# Side-chain changes in a minibinder against a HigA family antidote protein

The target is an addiction module antidote protein of the HigA family, from Paracoccaceae.

Target sequence: MLQTLNSPTITEALDPVHPGEVLAEEFLAPKGLSAAALARHIGVPANRVSEIVAGRRAITGDTALRLAAAFGTSAEFWMGLQMRWELAVAARRGVGEVGPL

Starting minibinder: SISSKELREEIIENLKEFLEAGNVHAKDFLKNYLRNRGFEVEGEDEEEIIEEIVKFLEKLTLEELKDFGKRFVKAVQYFYSNGDMQKLWDLVNQ

Predicted starting complex, target first:
């Protein structure tokens, strides 16, 4: 029996957080900066940032590098958030039985 | 059954432990958080950075500290081992 499936953990107690939510709540809102204004600043189409903020679009490596430059983070901060979110969502859906080769 | 003073102390102590673990992603979040509130973290020395962050946290009211803690966990939880931040999460949601 897998105890981690029944343990109260942050992953199990908290819905997965899309990196767009972190971008919106912790980087944009405190600066009074709109998604459109950020898109203009980092040189990408406006809908790229708005869709990331809405949770509909992944952060790619290109976007992560641009966000890192704009906000003084590492690019790995953004890619790490994206990677972990994707794993959390996939794990909640489940992938069925997959044994090792 | 825990006083507001004891709760504040416990939240700050838990946060300090995560800061001292040296997670670069937690530092990235914290530099941005502090900068947005008028505090520029200028040093590259980890001890100085942590000391400044702790001083900032000690100026917060309990409500502000809980809000910070929730934001911190949401932004950085995936960079720590599963379950490591559960105690902090429970504390800030009291």

All structures and binding effects described here come from computation, not from measurement.

## 1. N32R+K74T

In the starting design, the first reference, binder Asn32 hydrogen-bonds to the backbone of target Glu26 and rests against Phe27. Binder Lys74 forms salt bridges with target Glu21 and Glu25. The mutant is predicted to destabilize the complex severely, and no reliable binding mode emerges. Arginine may be too long for the asparagine's site, and threonine cannot pair charges with the glutamates.

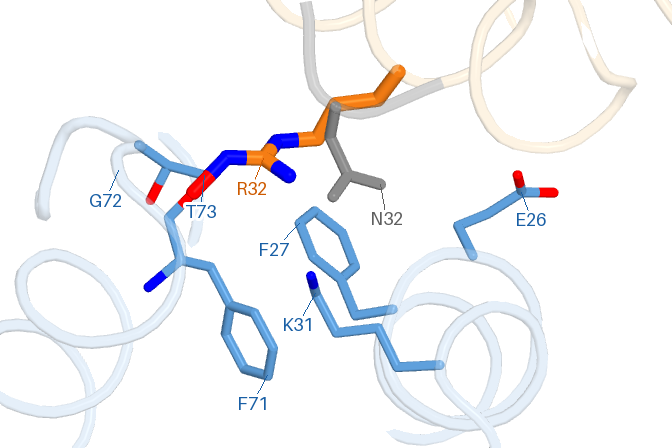
N32R near target Glu26, Phe27 and Lys31, with the old side chain gray, the new one orange and target residues blue. Dashes in these pictures mark polar contacts in a single prediction; a bond that most other predictions lack is treated as absent in the text.

## 2. D28A+G83E

Binder Asp28 hydrogen-bonds to target Ser74, including its backbone, and contacts Thr73 and Phe77. Binder Gly83 has no lasting partner. Together, the changes are predicted to destabilize the complex. The binder's placement becomes uncertain, perhaps because alanine cannot make the carboxylate's hydrogen bonds, although losing the glycine could also matter.

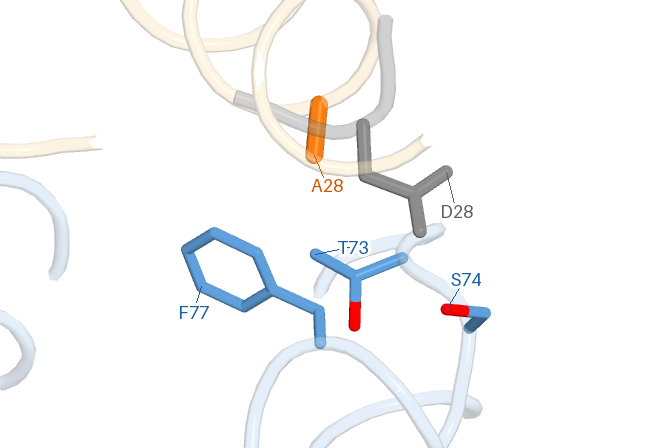
D28A beside target Thr73, Ser74 and Phe77.

## 3. F29Y+F79L

Binder Phe29 lies against target Glu26, while binder Phe79 covers target Phe77, Gly80 and Leu81. This pair is predicted to destabilize the complex. Without a dependable model of the mutant, the added hydroxyl at 29 and the smaller side chain at 79 cannot be judged separately.

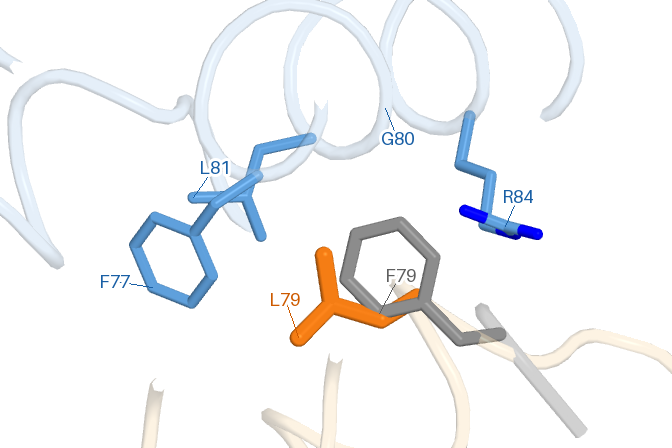
F79L with target Phe77, Gly80, Leu81 and Arg84.

## 4. Q77I+M85I

Binder Gln77 touches target Leu14, and binder Met85 makes no persistent contact. The two isoleucines are predicted to destabilize the complex greatly, leaving its geometry unresolved. Branching close to the backbone may suit these helical positions poorly.

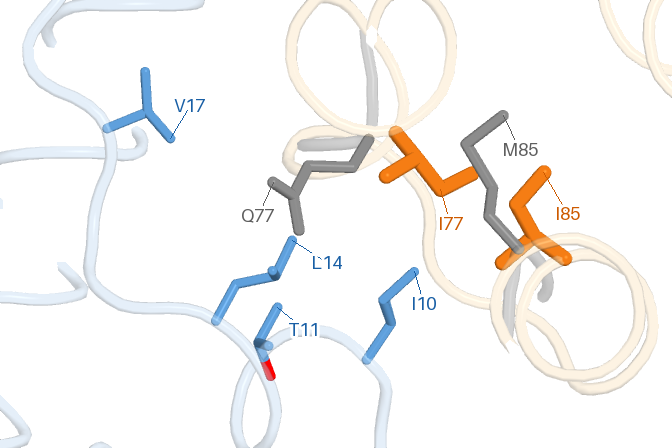
Q77I and M85I near target Ile10, Thr11, Leu14 and Val17.

## 5. N32K+Q86D

Binder Asn32, next to target Glu26 and Phe27, becomes lysine, and binder Gln86, which grazes target Thr9, becomes aspartate. A large destabilization is predicted, with no trustworthy bound arrangement. As in mutant 1, a long cation may be unable to reproduce the short amide's backbone hydrogen bond.

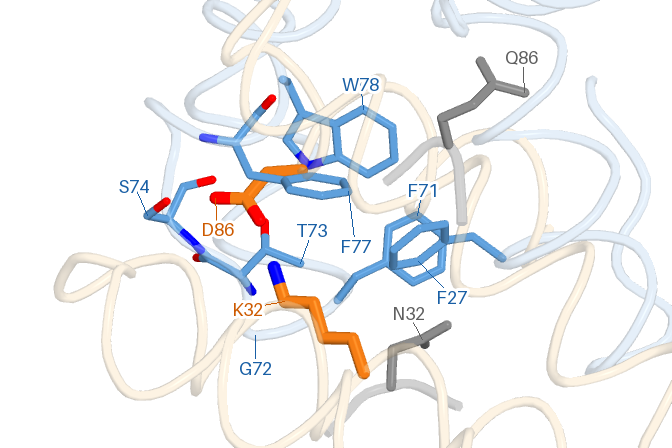
N32K and Q86D, laid onto the reference pose, with target Phe27, Phe71, Ser74 and Phe77.

## 6. A75R+Y78H+Q86L

Binder Ala75 sits against target Val22. Binder Tyr78 hydrogen-bonds to the backbone of target Val17, leans on Arg84 and bonds to it through its own backbone. Binder Gln86 skims target Thr9. The triple change is predicted to destabilize the complex, and the docking is unclear. Crowding by arginine in an alanine-sized space is one plausible cause.

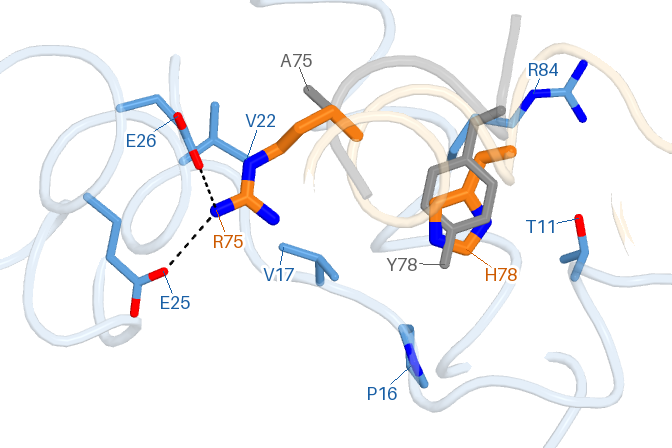
Y78H and A75R among target Val17, Val22, Glu25, Glu26 and Arg84.

## 7. Q77A+F79L

Binder Gln77 contacts target Leu14, and binder Phe79 meets target Phe77, Gly80 and Leu81. The mutant is predicted to stabilize the complex and becomes the reference. Ala77 has no regular partner, and Leu79 lies against target Arg84. Binder His25 leaves target Glu76, gaining Gly80, Leu81 and a hydrogen bond to the Phe77 backbone, while binder Lys74 loses its bridge to target Glu25. Trimming position 79 may make room for His25. Since mutant 3 also carried F79L, its effect appears to depend on the accompanying change.

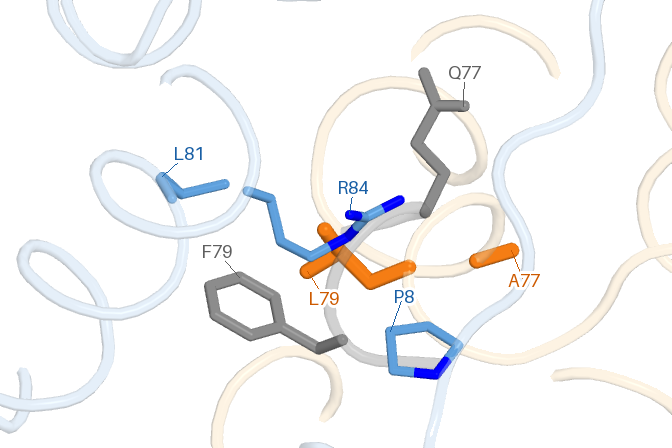
F79L and Q77A near target Pro8, Leu81 and Arg84, with the earlier binder laid onto the mutant's pose.

## 8. V73L+V76L+N82E

Binder Val73 and Asn82 only brush target Leu14 and Thr9, respectively, and binder Val76 has no stable contact. These changes are predicted to destabilize the complex sharply. No credible pose results, and such sparse original contacts do not explain why.

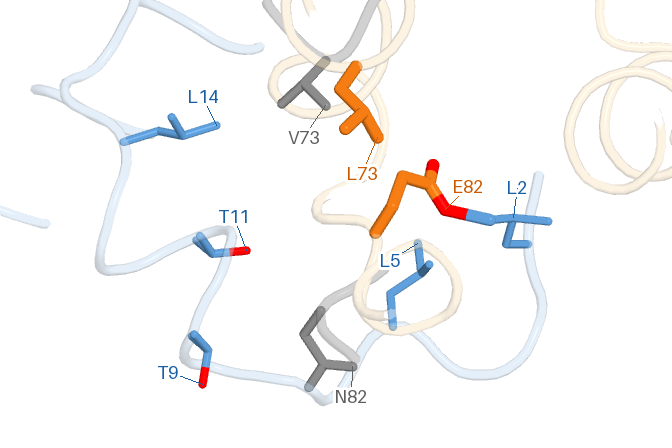
N82E and V73L near target Thr9, Thr11 and Leu14.

## 9. A21V+N32Q

Binder Ala21 has no consistent target contact, whereas binder Asn32 holds the backbone of target Glu26 and touches Phe27. The prediction is a strongly destabilized complex of uncertain structure. Glutamine keeps the amide but extends it by one carbon, so reach may matter here, though Val21 could share the blame.

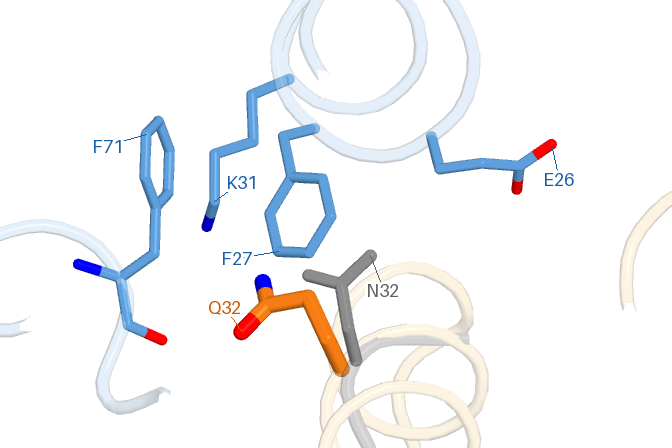
N32Q with target Glu26, Phe27, Lys31 and Phe71.

## 10. H25Y+V76L+Y78D

In the reference, binder His25 contacts target Phe77, Gly80 and Leu81 and bonds to the Phe77 backbone. Binder Val76 lacks a partner, and binder Tyr78 now touches target Leu14. This combination is predicted to stabilize the complex and is carried forward.

The binder shifts. Tyr25 covers target Phe77 and Gly80, Leu76 grazes Phe77 and Leu81, and Asp78 rests on Arg84, bonding to it through the binder's backbone. Binder Val24, Phe29 and Asn32 gain contacts with target Glu76, Phe77 and Lys31, respectively. Better coverage of the nonpolar patch and an acid near arginine may both contribute.

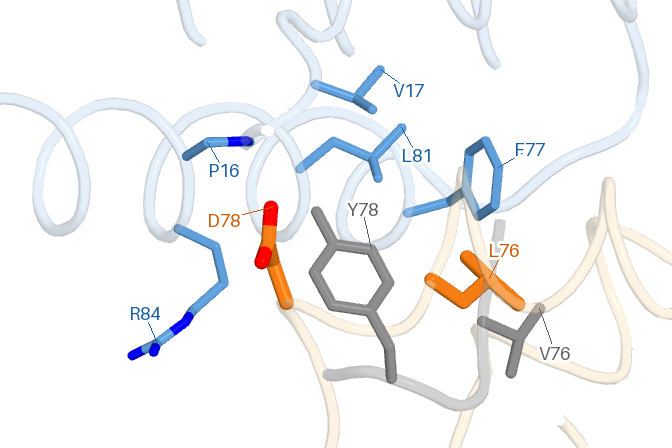
Y78D and V76L near target Phe77, Leu81 and Arg84, with the earlier binder laid onto the mutant's pose.

## 11. N32W+N93Y

Binder Asn32 now bonds to target Lys31 as well as the Glu26 backbone, still touching Phe27. Binder Asn93 just reaches target Ser7. The two aromatic replacements are predicted to destabilize the complex drastically. No convincing pose remains, consistent with position 32 having little room for anything larger than asparagine.

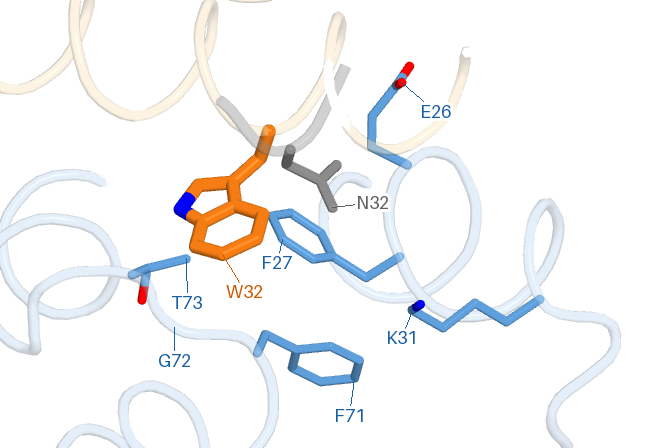
N32W near target Glu26, Phe27, Lys31 and Phe71.

## 12. V73R+A77V+M85R

Binder Val73 and Ala77 both rest on target Ile10, which binder Met85 touches lightly. The mutant is predicted to destabilize the complex by a wide margin. In a shifted pose, Arg73 meets target Leu14, Val77 meets Val17, and Arg85 skims Thr11 and Leu14. Binder Val24 loses target Glu76, and the hydrogen bonds to target Lys31 and Arg84 disappear. Two new charges probably suit this largely nonpolar stretch poorly.

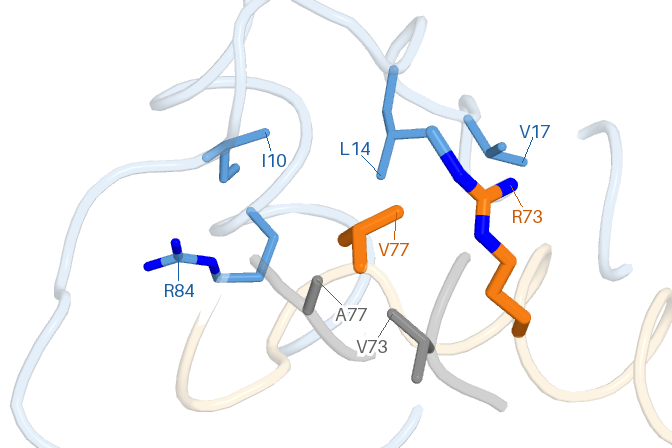
A77V and V73R with target Ile10, Leu14, Val17 and Arg84.

## 13. R35I+M85A

Binder Arg35 hydrogen-bonds to the backbone of target Phe71, and binder Met85 brushes target Ile10. Here the changes are predicted to destabilize the complex heavily. Ile35 finds no lasting contact, while Ala85 still grazes target Ile10. The pose moves, separating binder Val73 and Ala77 from Ile10 and binder Val24 from target Glu76. The lost hydrogen bond may contribute, but Met85 might also support the binder's own fold.

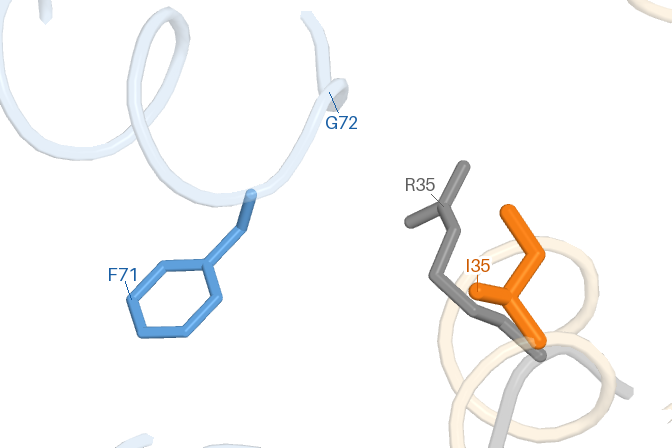
R35I beside target Phe71 and Gly72.

## 14. R35Y+Q86W+N93Q

Binder Arg35 bonds to the target Phe71 backbone, Gln86 contacts Thr9 and bonds to the Ile10 backbone, and Asn93 skims Ser7. Predicted stability is essentially unchanged, so the reference stays. Tyr35 lies against target Lys31, Trp86 covers Thr9 and Ile10, and Gln93 has no regular partner. Binder Ala77 loses target Ile10, and binder Trp89 loses target Pro8 and Ala13. New aromatic packing may offset these losses, and the Arg35 bond appears replaceable.

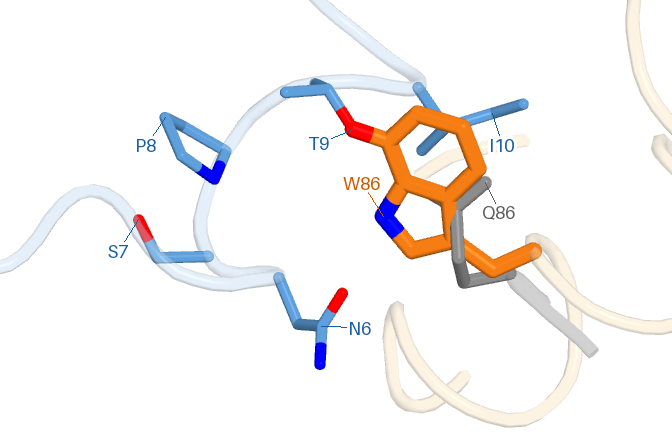
Q86W along target residues Asn6 to Ile10.

## 15. F29L+R71K

Binder Phe29 contacts target Glu26 and Phe77, and binder Arg71 forms a salt bridge with Glu26. Both changes are conservative, and the pair is predicted to destabilize the complex. Lys71 keeps the bridge, while Leu29 trades target Glu26 for Phe27 as the binder shifts. Binder Asp78 exchanges its backbone bond to target Arg84 for a salt bridge, and binder Leu79 loses target Gly80. Other contacts form, but the phenyl ring may fill its site better than leucine.

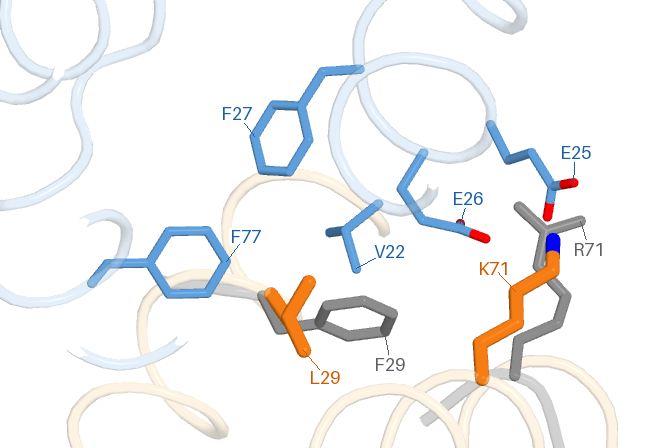
F29L and R71K with target Glu26, Phe27 and Phe77.

## 16. V73L+N82E

Binder Val73 rests on target Ile10, and binder Asn82 lightly touches target Thr11. The mutant is predicted to stabilize the complex, making it the new reference. Leu73 keeps the Ile10 contact, although binder Ala77 loses it, and Glu82 hydrogen-bonds to target Thr11. The longer side chains may reach their partners more easily. Mutant 8 carried these same residues and Leu76, so the difference probably lies in the Tyr25 and Asp78 acquired since.

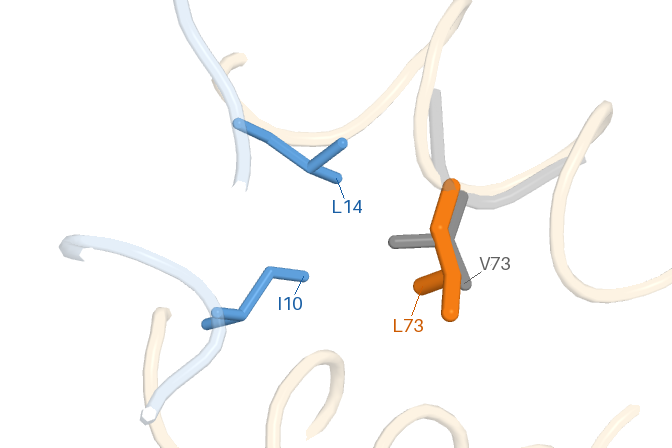
V73L beside target Ile10 and Leu14.

## 17. L73F+Q86H

Binder Leu73 contacts target Ile10, while binder Gln86 touches Thr9 and bonds to the Ile10 backbone. These changes are predicted to destabilize the complex. Phe73 spans target Ile10 and Leu14, and His86 meets Leu5 without the hydrogen bond. Binder Val24 gains target Phe77, but binder Lys74 loses target Val17, and binder Trp89 loses target Ala13 and Leu14. The bulkier Phe73 may displace its neighbors, and the missing bond may add to the cost.

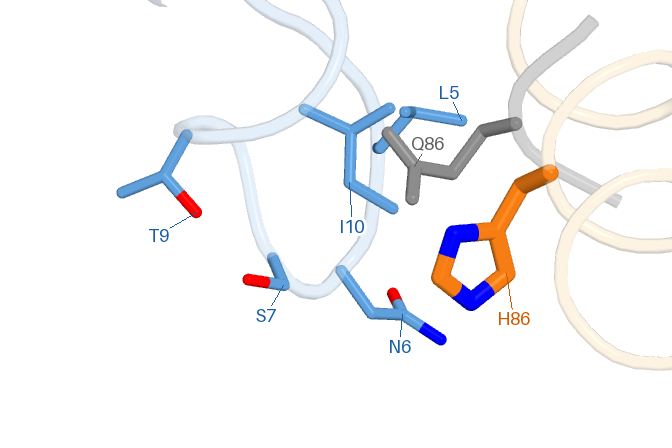
Q86H near target Leu5, Thr9 and Ile10.

## What the predictions favor

The best design is mutant 16, which carries H25Y+V73L+V76L+Q77A+Y78D+F79L+N82E. Its interface is confidently modelled, and its complex is predicted to be far more stable than the starting one.

Final sequence: SISSKELREEIIENLKEFLEAGNVYAKDFLKNYLRNRGFEVEGEDEEEIIEEIVKFLEKLTLEELKDFGKRFLKALADLYSEGDMQKLWDLVNQ

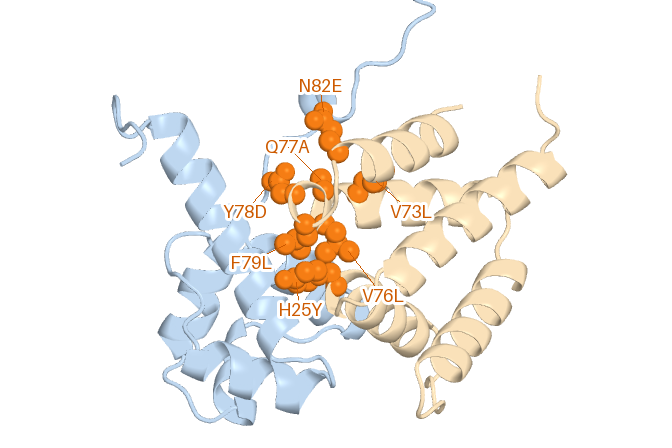
The final complex, with the target pale blue, the binder pale orange and the changed side chains as orange spheres.

Because changes always came in groups, these preferences are inferences. On binder helix 2, the predictions favor short polar side chains: Asp28 for target Ser74, and Asn32, alongside Asn36, for the Glu26 backbone. Aromatic rings at 25 and 29 cover target Phe77.

On binder helix 4, Arg71 and Lys74 complement target Glu21, Glu25 and Glu26. Small Ala75 fits against target Val22, Leu73 against Ile10, and Asp78 and Leu79 against Arg84. On helix 5, Glu82 and Gln86 hydrogen-bond to target Thr11 and the Ile10 backbone, while Trp89 covers Ile10, Ala13 and Leu14.

The predictions argue against enlarging binder Asn32, removing the charge at 28 or 74, placing arginine at 73 or 75, or putting a β-branched residue at 77. Binder Met85 also seems worth keeping despite its scant target contact, since every mutant that replaces it is predicted to destabilize the complex greatly.